Nanobody mutations against a Clostridium substrate-binding protein

A helical surface that mixes leucines and tyrosines with amides and charged groups poses a double problem: a binder has to cover the nonpolar patches while giving hydrogen-bond partners to any polar groups it takes out of water. The surface here belonged to the substrate-binding protein of a branched-chain amino acid ABC transporter from Clostridium, and the binder was a nanobody. All structures and binding effects were computed rather than measured, and may be mistaken.

Target: MAVSDKDKIDSIGTDSGFGNIILTIDDDLSWRNEYDHLNILQDKINSYLEFIDNGELYKNYPDAEGKRIEILINFKNGITPKCQAYLNRVRNKLIILGINVVYNIED

Starting nanobody: QLQLVESGGGLVQPGGSLRLSCEASGFTSSVSVMGWYRQAPGKQRELVAFIFGSGRANYADSVKGRFTISRDNAKNTVYLQMNSLRPEDTAIYYCAKLVGLGGGRRAGDTMYWGKGTPVTVSS

This is the structural model for those sequences.
Amino acid sequence: MAVSDKDKIDSIGTDSGFGNIILTIDDDLSWRNEYDHLNILQDKINSYLEFIDNGELYKNYPDAEGKRIEILINFKNGITPKCQAYLNRVRNKLIILGINVVYNIED
Amino acid sequence: QLQLVESGGGLVQPGGSLRLSCEASGFTSSVSVMGWYRQAPGKQRELVAFIFGSGRANYADSVKGRFTISRDNAKNTVYLQMNSLRPEDTAIYYCAKLVGLGGGRRAGDTMYWGKGTPVTVSS
Repeated sequence: MAVSDKDKIDSIGTDSGFGNIILTIDDDLSWRNEYDHLNILQDKINSYLEFIDNGELYKNYPDAEGKRIEILINFKNGITPKCQAYLNRVRNKLIILGINVVYNIED
Repeated sequence: QLQLVESGGGLVQPGGSLRLSCEASGFTSSVSVMGWYRQAPGKQRELVAFIFGSGRANYADSVKGRFTISRDNAKNTVYLQMNSLRPEDTAIYYCAKLVGLGGGRRAGDTMYWGKGTPVTVSS
């Protein structure tokens, strides 16, 4: 269960403060092959977007109705400048759809 | 091969209605978010409404209550019903489709645009 498994949602939760639904990606890959890592991450984000777009999120989690959606990527091995630039572009595209994209770096 | 074809634009009096259509063809993406943007002369292009494949929709504040976006997935077509039209709604209306997030590179590769259909609201 992780970023390499493009057909699964790693976890789903709610933000107790503002009523956000949080879809989490667990990114456990190293950056040794940055090109392959970015492609894997993109496929994972696309699968999450598909889960939202086709309504499966709301079928499986009716409490998501009316909440803002956030995709959170937890990086175990840091982030590269190219990945940061990529995620900024993704965030800018998806925010107008009510979907925020953020990341966190685990220590 | 990829096409978004808008239709239904035209000239209408204030208070009138128009229905725009956008038919998508040649797309193979599993993500089917589509929407309408508009651009008035000398202004930036702005979001009007979007609709997810499930039929869930969102609207810009300026059109809420007056415009309704809908879709017919069997026809790969999205509609924008525009009621209570005002002169400030005058613009070229563009259909847009999210086609996925490209090969991990550029956000610009994630959105496909139609050629636009003009709408003029004048007395």

Numbering ran sequentially along each chain, not by an antibody scheme. At the start, CDR1 and CDR2 gathered around target Asp53 and Leu97, while CDR3 ran past target Gln42 toward Tyr35. Each mutant was made from the running best, and its mutations were carried forward only if it improved on that design.

Arg56Asn/Arg105Tyr replaced a CDR2 arginine that lay against target Tyr58 and formed a salt bridge with Glu65, and a CDR3 arginine resting on target Tyr35. Placed in the starting design, the pair seemed unfavorable to predicted binding. Tyr105 added target Leu38, but Asn56 kept only Tyr58, and binder Gly102 lost its hydrogen bond to target Gln42. The missing salt bridge was a plausible cost, though neither mutation was tested alone.

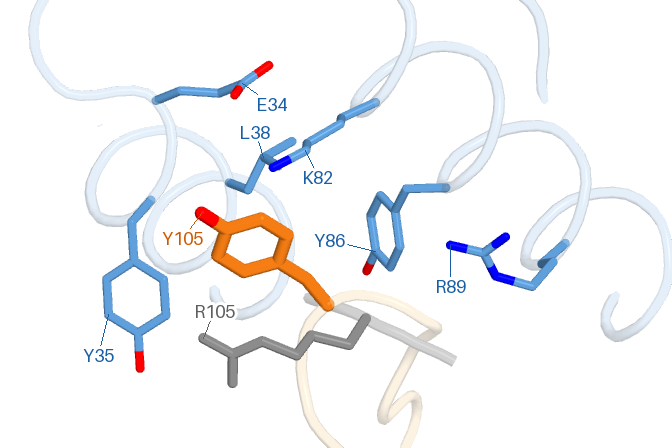
Arg105Tyr near target Tyr35 and Leu38, with the old side chain gray, the new one orange and target residues blue. Only one of the repeated predictions is pictured each time, with dashes for its possible hydrogen bonds; the text follows the consensus of the predictions, so the two can differ.

Ser54Gln/Arg106Ile changed a CDR2 serine, bonded backbone to backbone with target Asp53, and a CDR3 arginine with no settled partner. The thing to know about this pair is that it weakened the modelled interaction. Gln54 reached target Asn54 and Gly55, and Ile106 met target Leu38 and Asn39. However, binder Gly53 lost its bond to the Asp53 backbone, which may have outweighed the added packing.

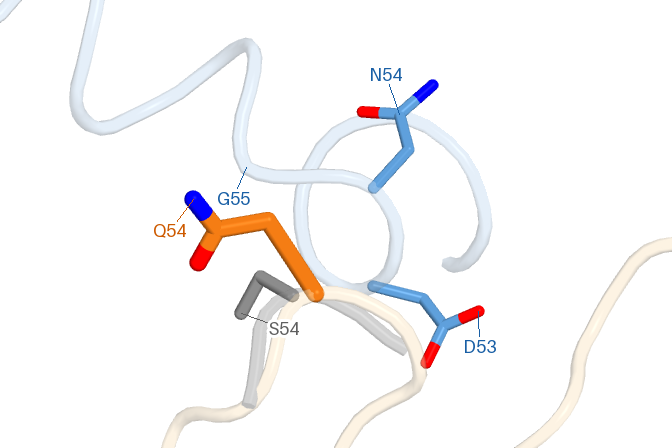
Ser54Gln beside target Asp53, Asn54 and Gly55.

Gly104Met/Thr110Gln altered CDR3, where the glycine backbone bonded to target Gln42 and the threonine grazed target Lys93. Relative to the running best, it seemed to leave predicted complex formation about the same. Gln110 hydrogen-bonded to Lys93, Met104 traded the Gln42 bond for contact with target Leu38, and binder Arg105 left target Tyr35. Gains and losses probably cancelled.

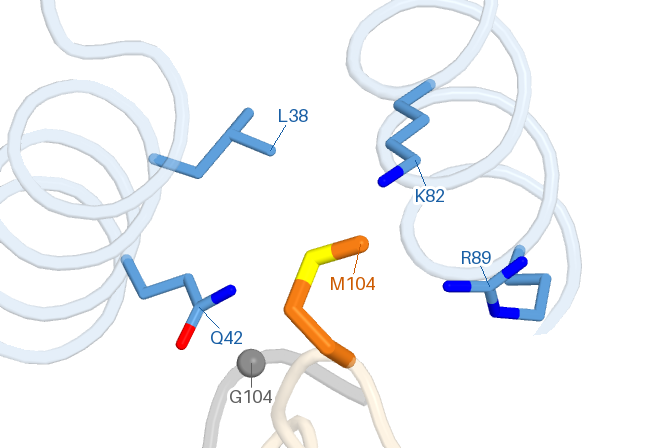
Gly104Met near target Leu38 and Gln42, with the old binder laid onto the new pose.

In Phe52Trp/Arg56Glu/Leu101Thr, the phenylalanine had touched target Asp53 and Ile99, the arginine Tyr58 and Glu65, and the CDR3 leucine Ile45, Asn46 and Val90. Computed engagement of the target waned sharply. Trp52 packed more widely and Thr101 hydrogen-bonded to target Asn46 and Tyr86, yet the salt bridge disappeared, as did binder Gly53's bond to the Asp53 backbone. Putting an acid near Glu65 likely contributed.

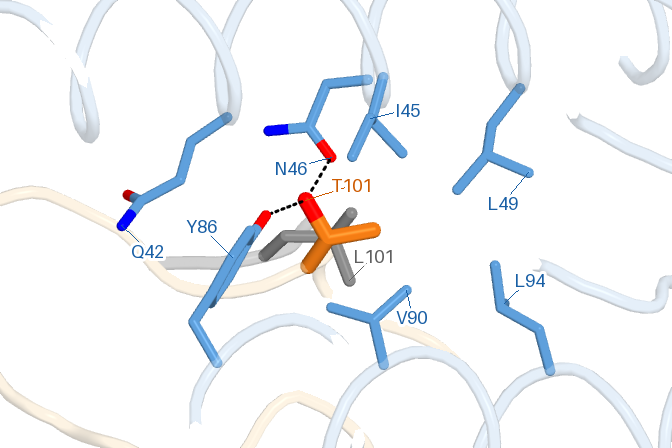
Leu101Thr among target Ile45, Asn46, Tyr86 and Val90.

Ser32Gln/Arg105Gln/Asp109Ile changed a CDR1 serine whose backbone bonded to target Asp53, the arginine on target Tyr35, and a CDR3 aspartate without a lasting contact. These mutations appeared favorable to predicted binding, and the mutant became the running best. Both glutamines preserved the old contacts, while Ile109 settled against target Leu49, Val90, Lys93 and Leu94, and the binder's framework Leu47 met target Ile96. Replacing a carboxylate with hydrocarbon beside that largely nonpolar patch was the likeliest explanation, although it was not isolated.

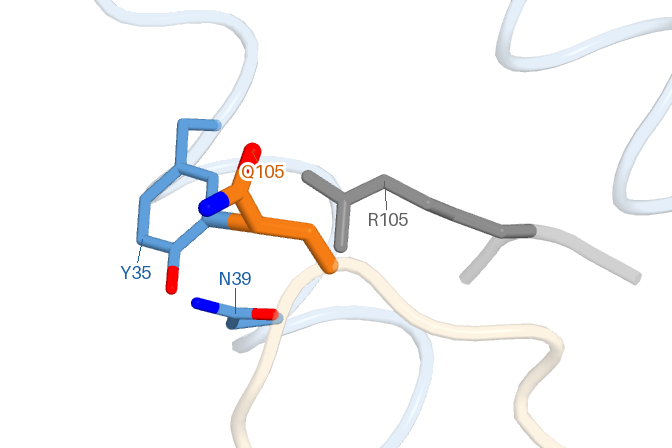
Arg105Gln near target Tyr35 and Asn39, with the old binder laid onto the new pose.

Val33Trp/Phe52Asn/Arg56Trp involved a CDR1 valine that sat on target Leu97 and bonded through its backbone to Asp53, the phenylalanine over Asp53, and the arginine paired with target Glu65. The main point is that it greatly weakened the predicted interaction. The complex could not be modelled reliably, so there were no new contacts to read. Crowding at binder position 33, lost aromatic packing and the missing positive charge were all possible causes.

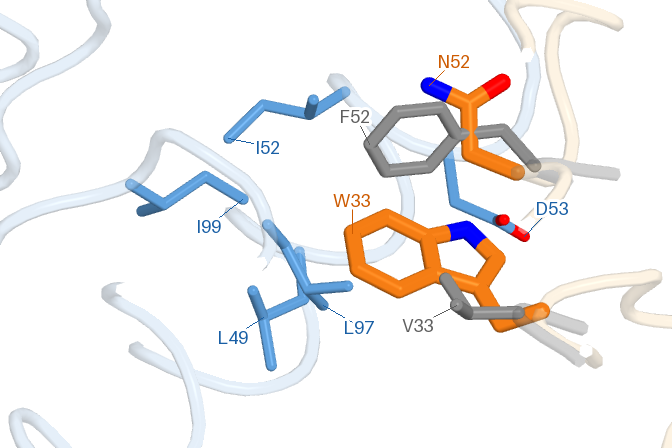
Val33Trp and Phe52Asn laid onto the earlier design's pose, near target Asp53, Leu97 and Ile99.

Ala107Ile enlarged a CDR3 alanine that only brushed target Gln42. Compared with the running best, it was predicted to favor complex formation, and it was carried forward. The isoleucine reached target Tyr35, Leu38, Asn39 and Tyr86, and the backbone of binder Arg106 gained a bond to Gln42. The branched side chain presumably covered surface that a methyl group could not reach, steadying the neighboring loop.

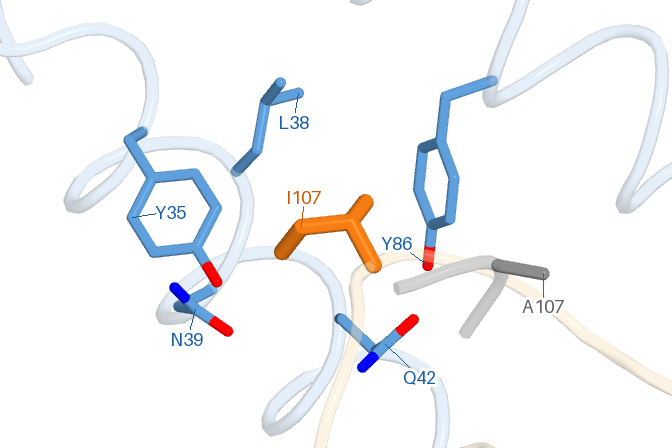
Ala107Ile among target Tyr35, Leu38, Asn39 and Tyr86, with the old binder laid onto the new pose.

Val33Tyr/Ile109Trp put aromatic rings in place of the valine on target Leu97 and the isoleucine on target Val90, Lys93 and Leu94. Predicted engagement fell steeply, and no trustworthy arrangement of the complex emerged. Either ring may have been too large for a space that suited a compact aliphatic group.

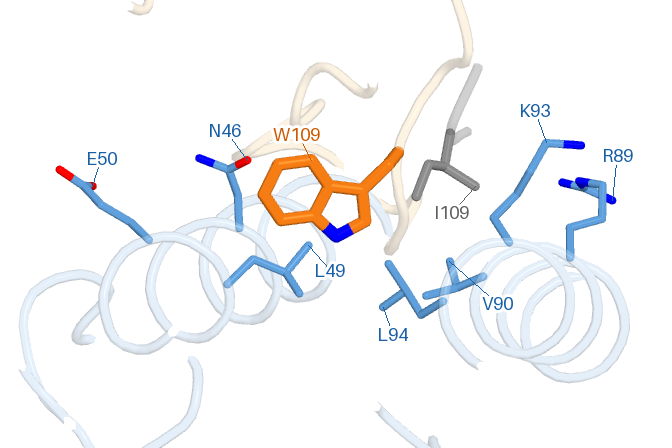
Ile109Trp laid onto the earlier design's pose, near target Val90, Lys93 and Leu94.

Ser54Arg changed only the serine that bonded to the target's Asp53 backbone and touched its Asn54. In the running best, this mutation seemed unfavorable to computed binding. The arginine reached target Gly55 and Tyr58 and formed a salt bridge with Glu65, but binder Val33 and Gly53 lost backbone bonds to Asp53, and binder Ser30 lost its bond to target Asn46. The new charge pair apparently did not repay that disturbance.

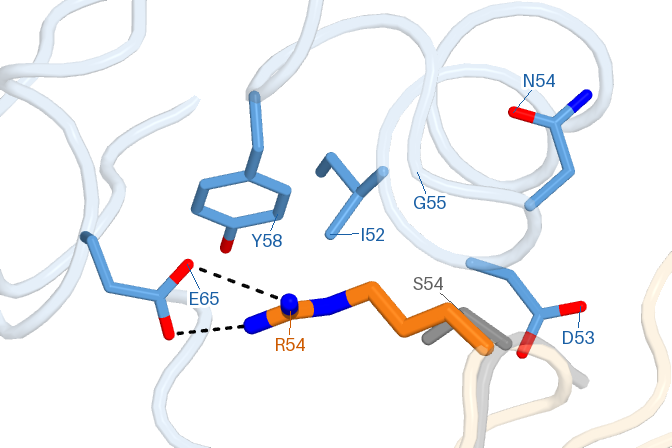
Ser54Arg with target Asp53, Gly55, Tyr58 and Glu65.

Gln32Gly/Ser54Gly/Ile107Ala shortened two residues whose backbones bonded to target Asp53, along with the isoleucine on target Tyr35, Leu38, Asn39 and Tyr86. What mattered was that the modelled interaction weakened. Both glycines kept their backbone bonds, but Ala107 had no stable contact, and binder Arg106 and Gly108 let go of target Gln42. This mirrored the gain from Ala107Ile, though added flexibility from the glycines may also have counted.

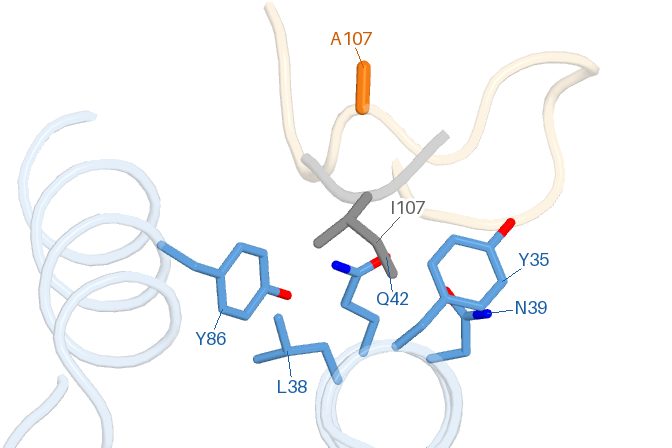
Ile107Ala facing target Tyr35, Leu38, Gln42 and Tyr86.

Val33Asn put an amide of similar size in place of the valine that contacted target Leu97 and Asp53. Relative to the running best, it strongly disfavored predicted complex formation, and the nanobody could not be placed with confidence. Bulk could hardly explain this result. Taken with the tryptophan and tyrosine mutants, it suggested that the position needed a side chain both small and nonpolar.

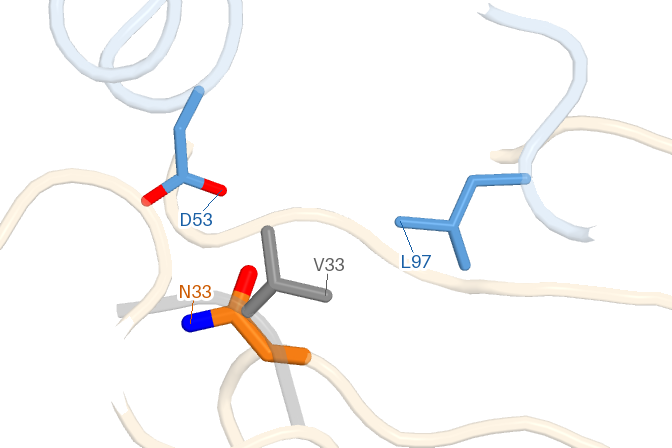
Val33Asn beside target Asp53 and Leu97.

Gly100Ala/Gln105Arg changed CDR3 residues that lightly touched target Gln42 and Tyr35, respectively, and restored the starting arginine. Computed engagement intensified, making this the running best. Ala100 merely grazed target Asn46, but the binder backbone gained bonds from Arg105 to Tyr35 and from Leu101 to Gln42 and Asn46, where Leu101 had previously packed. Alanine may have restricted the loop to a useful shape, although its share could not be separated from the arginine's.

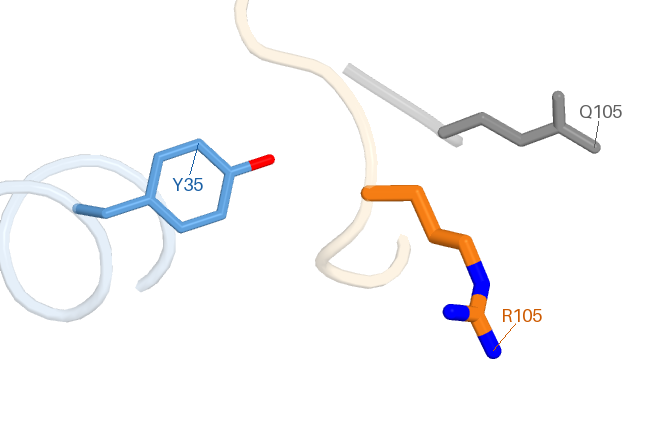
Gln105Arg beside target Tyr35.

In Leu98Tyr/Arg106Asn/Ile109Trp, all within CDR3, the leucine had skimmed target Lys93, Leu94 and Leu97, the arginine backbone had bonded to Gln42, and the isoleucine had covered Arg89, Val90, Lys93 and Leu94. The combination seemed highly unfavorable to predicted binding. Tyr98 rested on Leu97, Asn106 lost the Gln42 bond, and Trp109 gave up Arg89 and Leu94 while gaining target Leu49 and a backbone bond to Lys93. Both Trp109 mutants thus fared badly, suggesting a poor fit, though both carried other mutations.

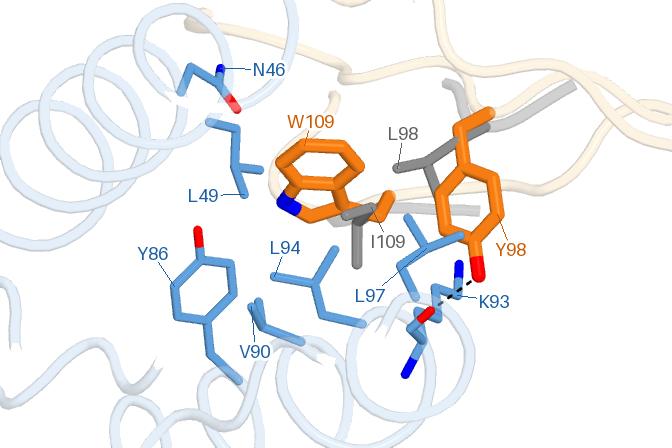
Ile109Trp and Leu98Tyr near target Leu49, Val90, Lys93 and Leu97.

Gly104Ile/Arg105Ile/Gly108Tyr replaced a glycine at the edge of target Tyr35 and Asn39, and residues whose backbones bonded to target Tyr35 and Gln42, respectively. The upshot was a weaker predicted interaction. Those bonds survived, and the Ile104 backbone bonded to Tyr35 and Asn39, but binder Leu101 lost its bond to target Asn46. The contacts did not clearly explain the decline; losing the glycines may have strained the loop.

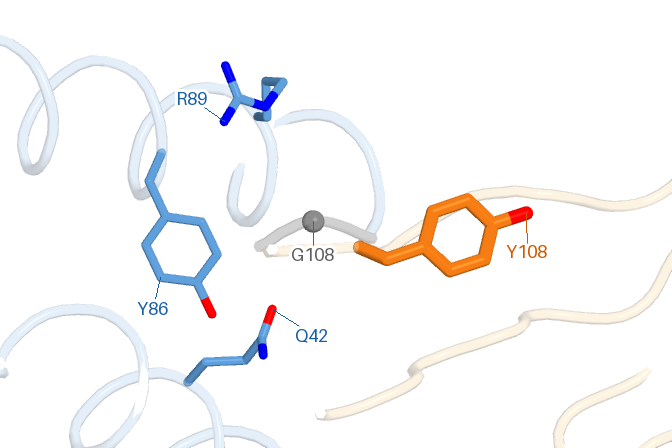
Gly108Tyr near target Gln42, Tyr86 and Arg89.

Ser30Glu changed a CDR1 serine in glancing contact with target Glu50 and Asp53. Against the running best, it seemed to leave modelled complex formation essentially unaffected. Glu30 lay against Glu50 despite their like charges, perhaps because water screened them at the rim of the interface.

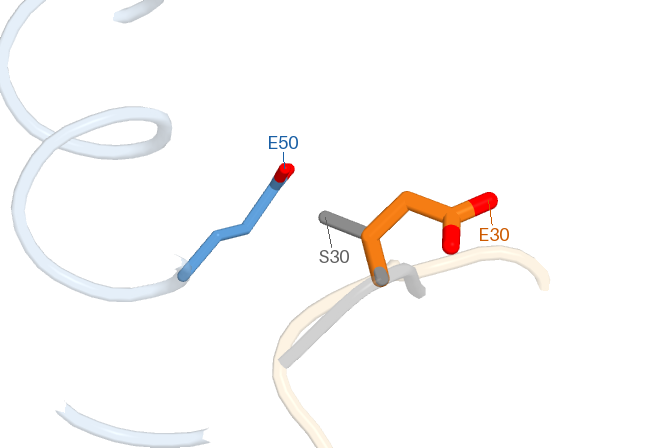
Ser30Glu beside target Glu50.

Leu101Ser/Ile107Trp replaced the leucine whose backbone bonded to target Gln42 and Asn46, and the isoleucine on target Leu38, Asn39, Gln42 and Tyr86. Predicted engagement persisted about unchanged. Ser101 kept the Asn46 bond, while Trp107 extended to target Tyr35 and Lys82 and hydrogen-bonded to Asn39 and Arg89. Binder Arg105 and Arg106 lost their backbone bonds, however, and Arg106 approached the like-charged Arg89, which probably offset the broader packing.

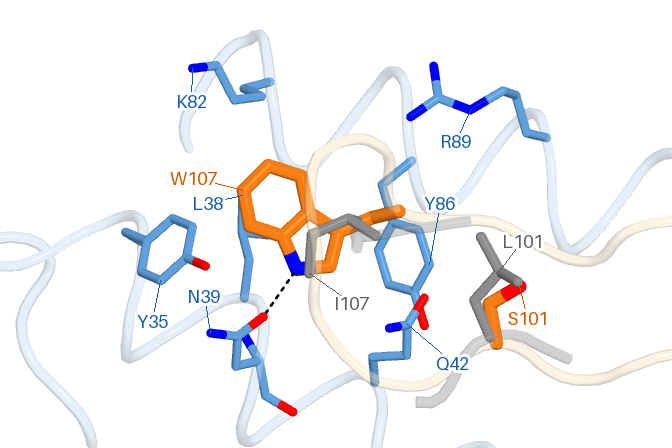
Ile107Trp and Leu101Ser with target Tyr35, Asn39, Gln42, Tyr86 and Arg89.

Ser54Ile/Leu101Pro/Gly108Arg changed residues that held the target through their backbones: the serine at Asp53, the leucine at Gln42 and Asn46, and the glycine at Gln42. Placed in the running best, the set appeared very unfavorable to computed binding. Ile54 added target Gly55 and Pro101 retained the Asn46 bond, but binder positions 101, 106 and 108 lost their bonds to Gln42, and Arg105 its bond to target Tyr35. Proline has no backbone NH to donate, and arginine is less pliable than glycine, so either may have unsettled CDR3.

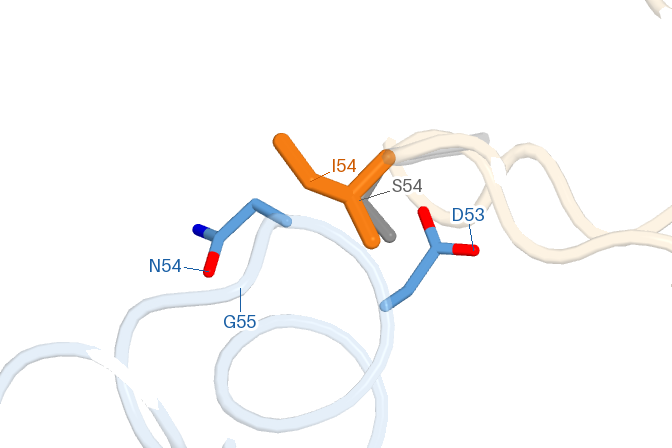
Ser54Ile beside target Asp53, Asn54 and Gly55.

The best design overall was the one produced by Gly100Ala/Gln105Arg. It differed from the start by Ser32Gln/Gly100Ala/Ala107Ile/Asp109Ile and was predicted to bind far better, with a confidently modelled interface.

Final nanobody: QLQLVESGGGLVQPGGSLRLSCEASGFTSSVQVMGWYRQAPGKQRELVAFIFGSGRANYADSVKGRFTISRDNAKNTVYLQMNSLRPEDTAIYYCAKLVALGGGRRIGITMYWGKGTPVTVSS

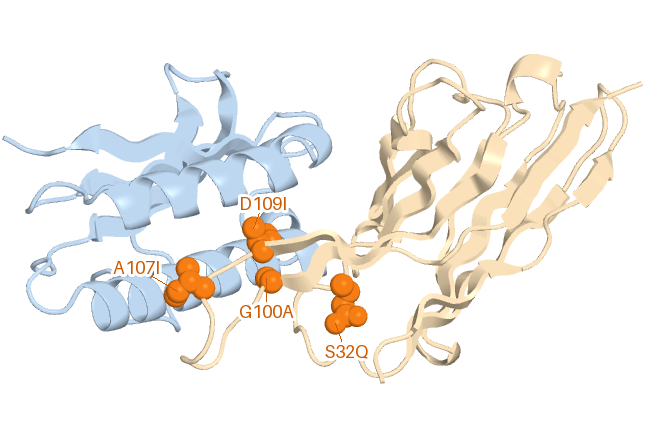
The whole final complex, with the target pale blue, the binder pale orange and side chains that differ from the start as orange spheres.

For this target, the predictions favored compact nonpolar side chains at three binder positions: Val33 on target Leu97, Ile107 against target Leu38 and Tyr86, and Ile109 against target Val90, Lys93 and Leu94. Single mutations supported the first two, while the case for Ile109 rested on combined ones. Binder Leu47, Phe50 and Phe52 extended the packing, and Arg56 supplied a positive charge for target Glu65. The polar groups were met largely by binder backbone, with Gln32, Gly53 and Ser54 holding target Asp53, and Leu101, Arg106 and Gly108 holding target Gln42.

The predictions argued against a polar or bulky residue at binder position 33, tryptophan at 109, and replacing Ser54, Phe52, Arg56 or Gly108, although the last three were changed only alongside other mutations. There was more latitude at position 30, and tryptophan at 107 was tolerated together with serine at 101. Added packing was favored where it covered a nonpolar patch while largely preserving the backbone bonds around target Asp53 and Gln42.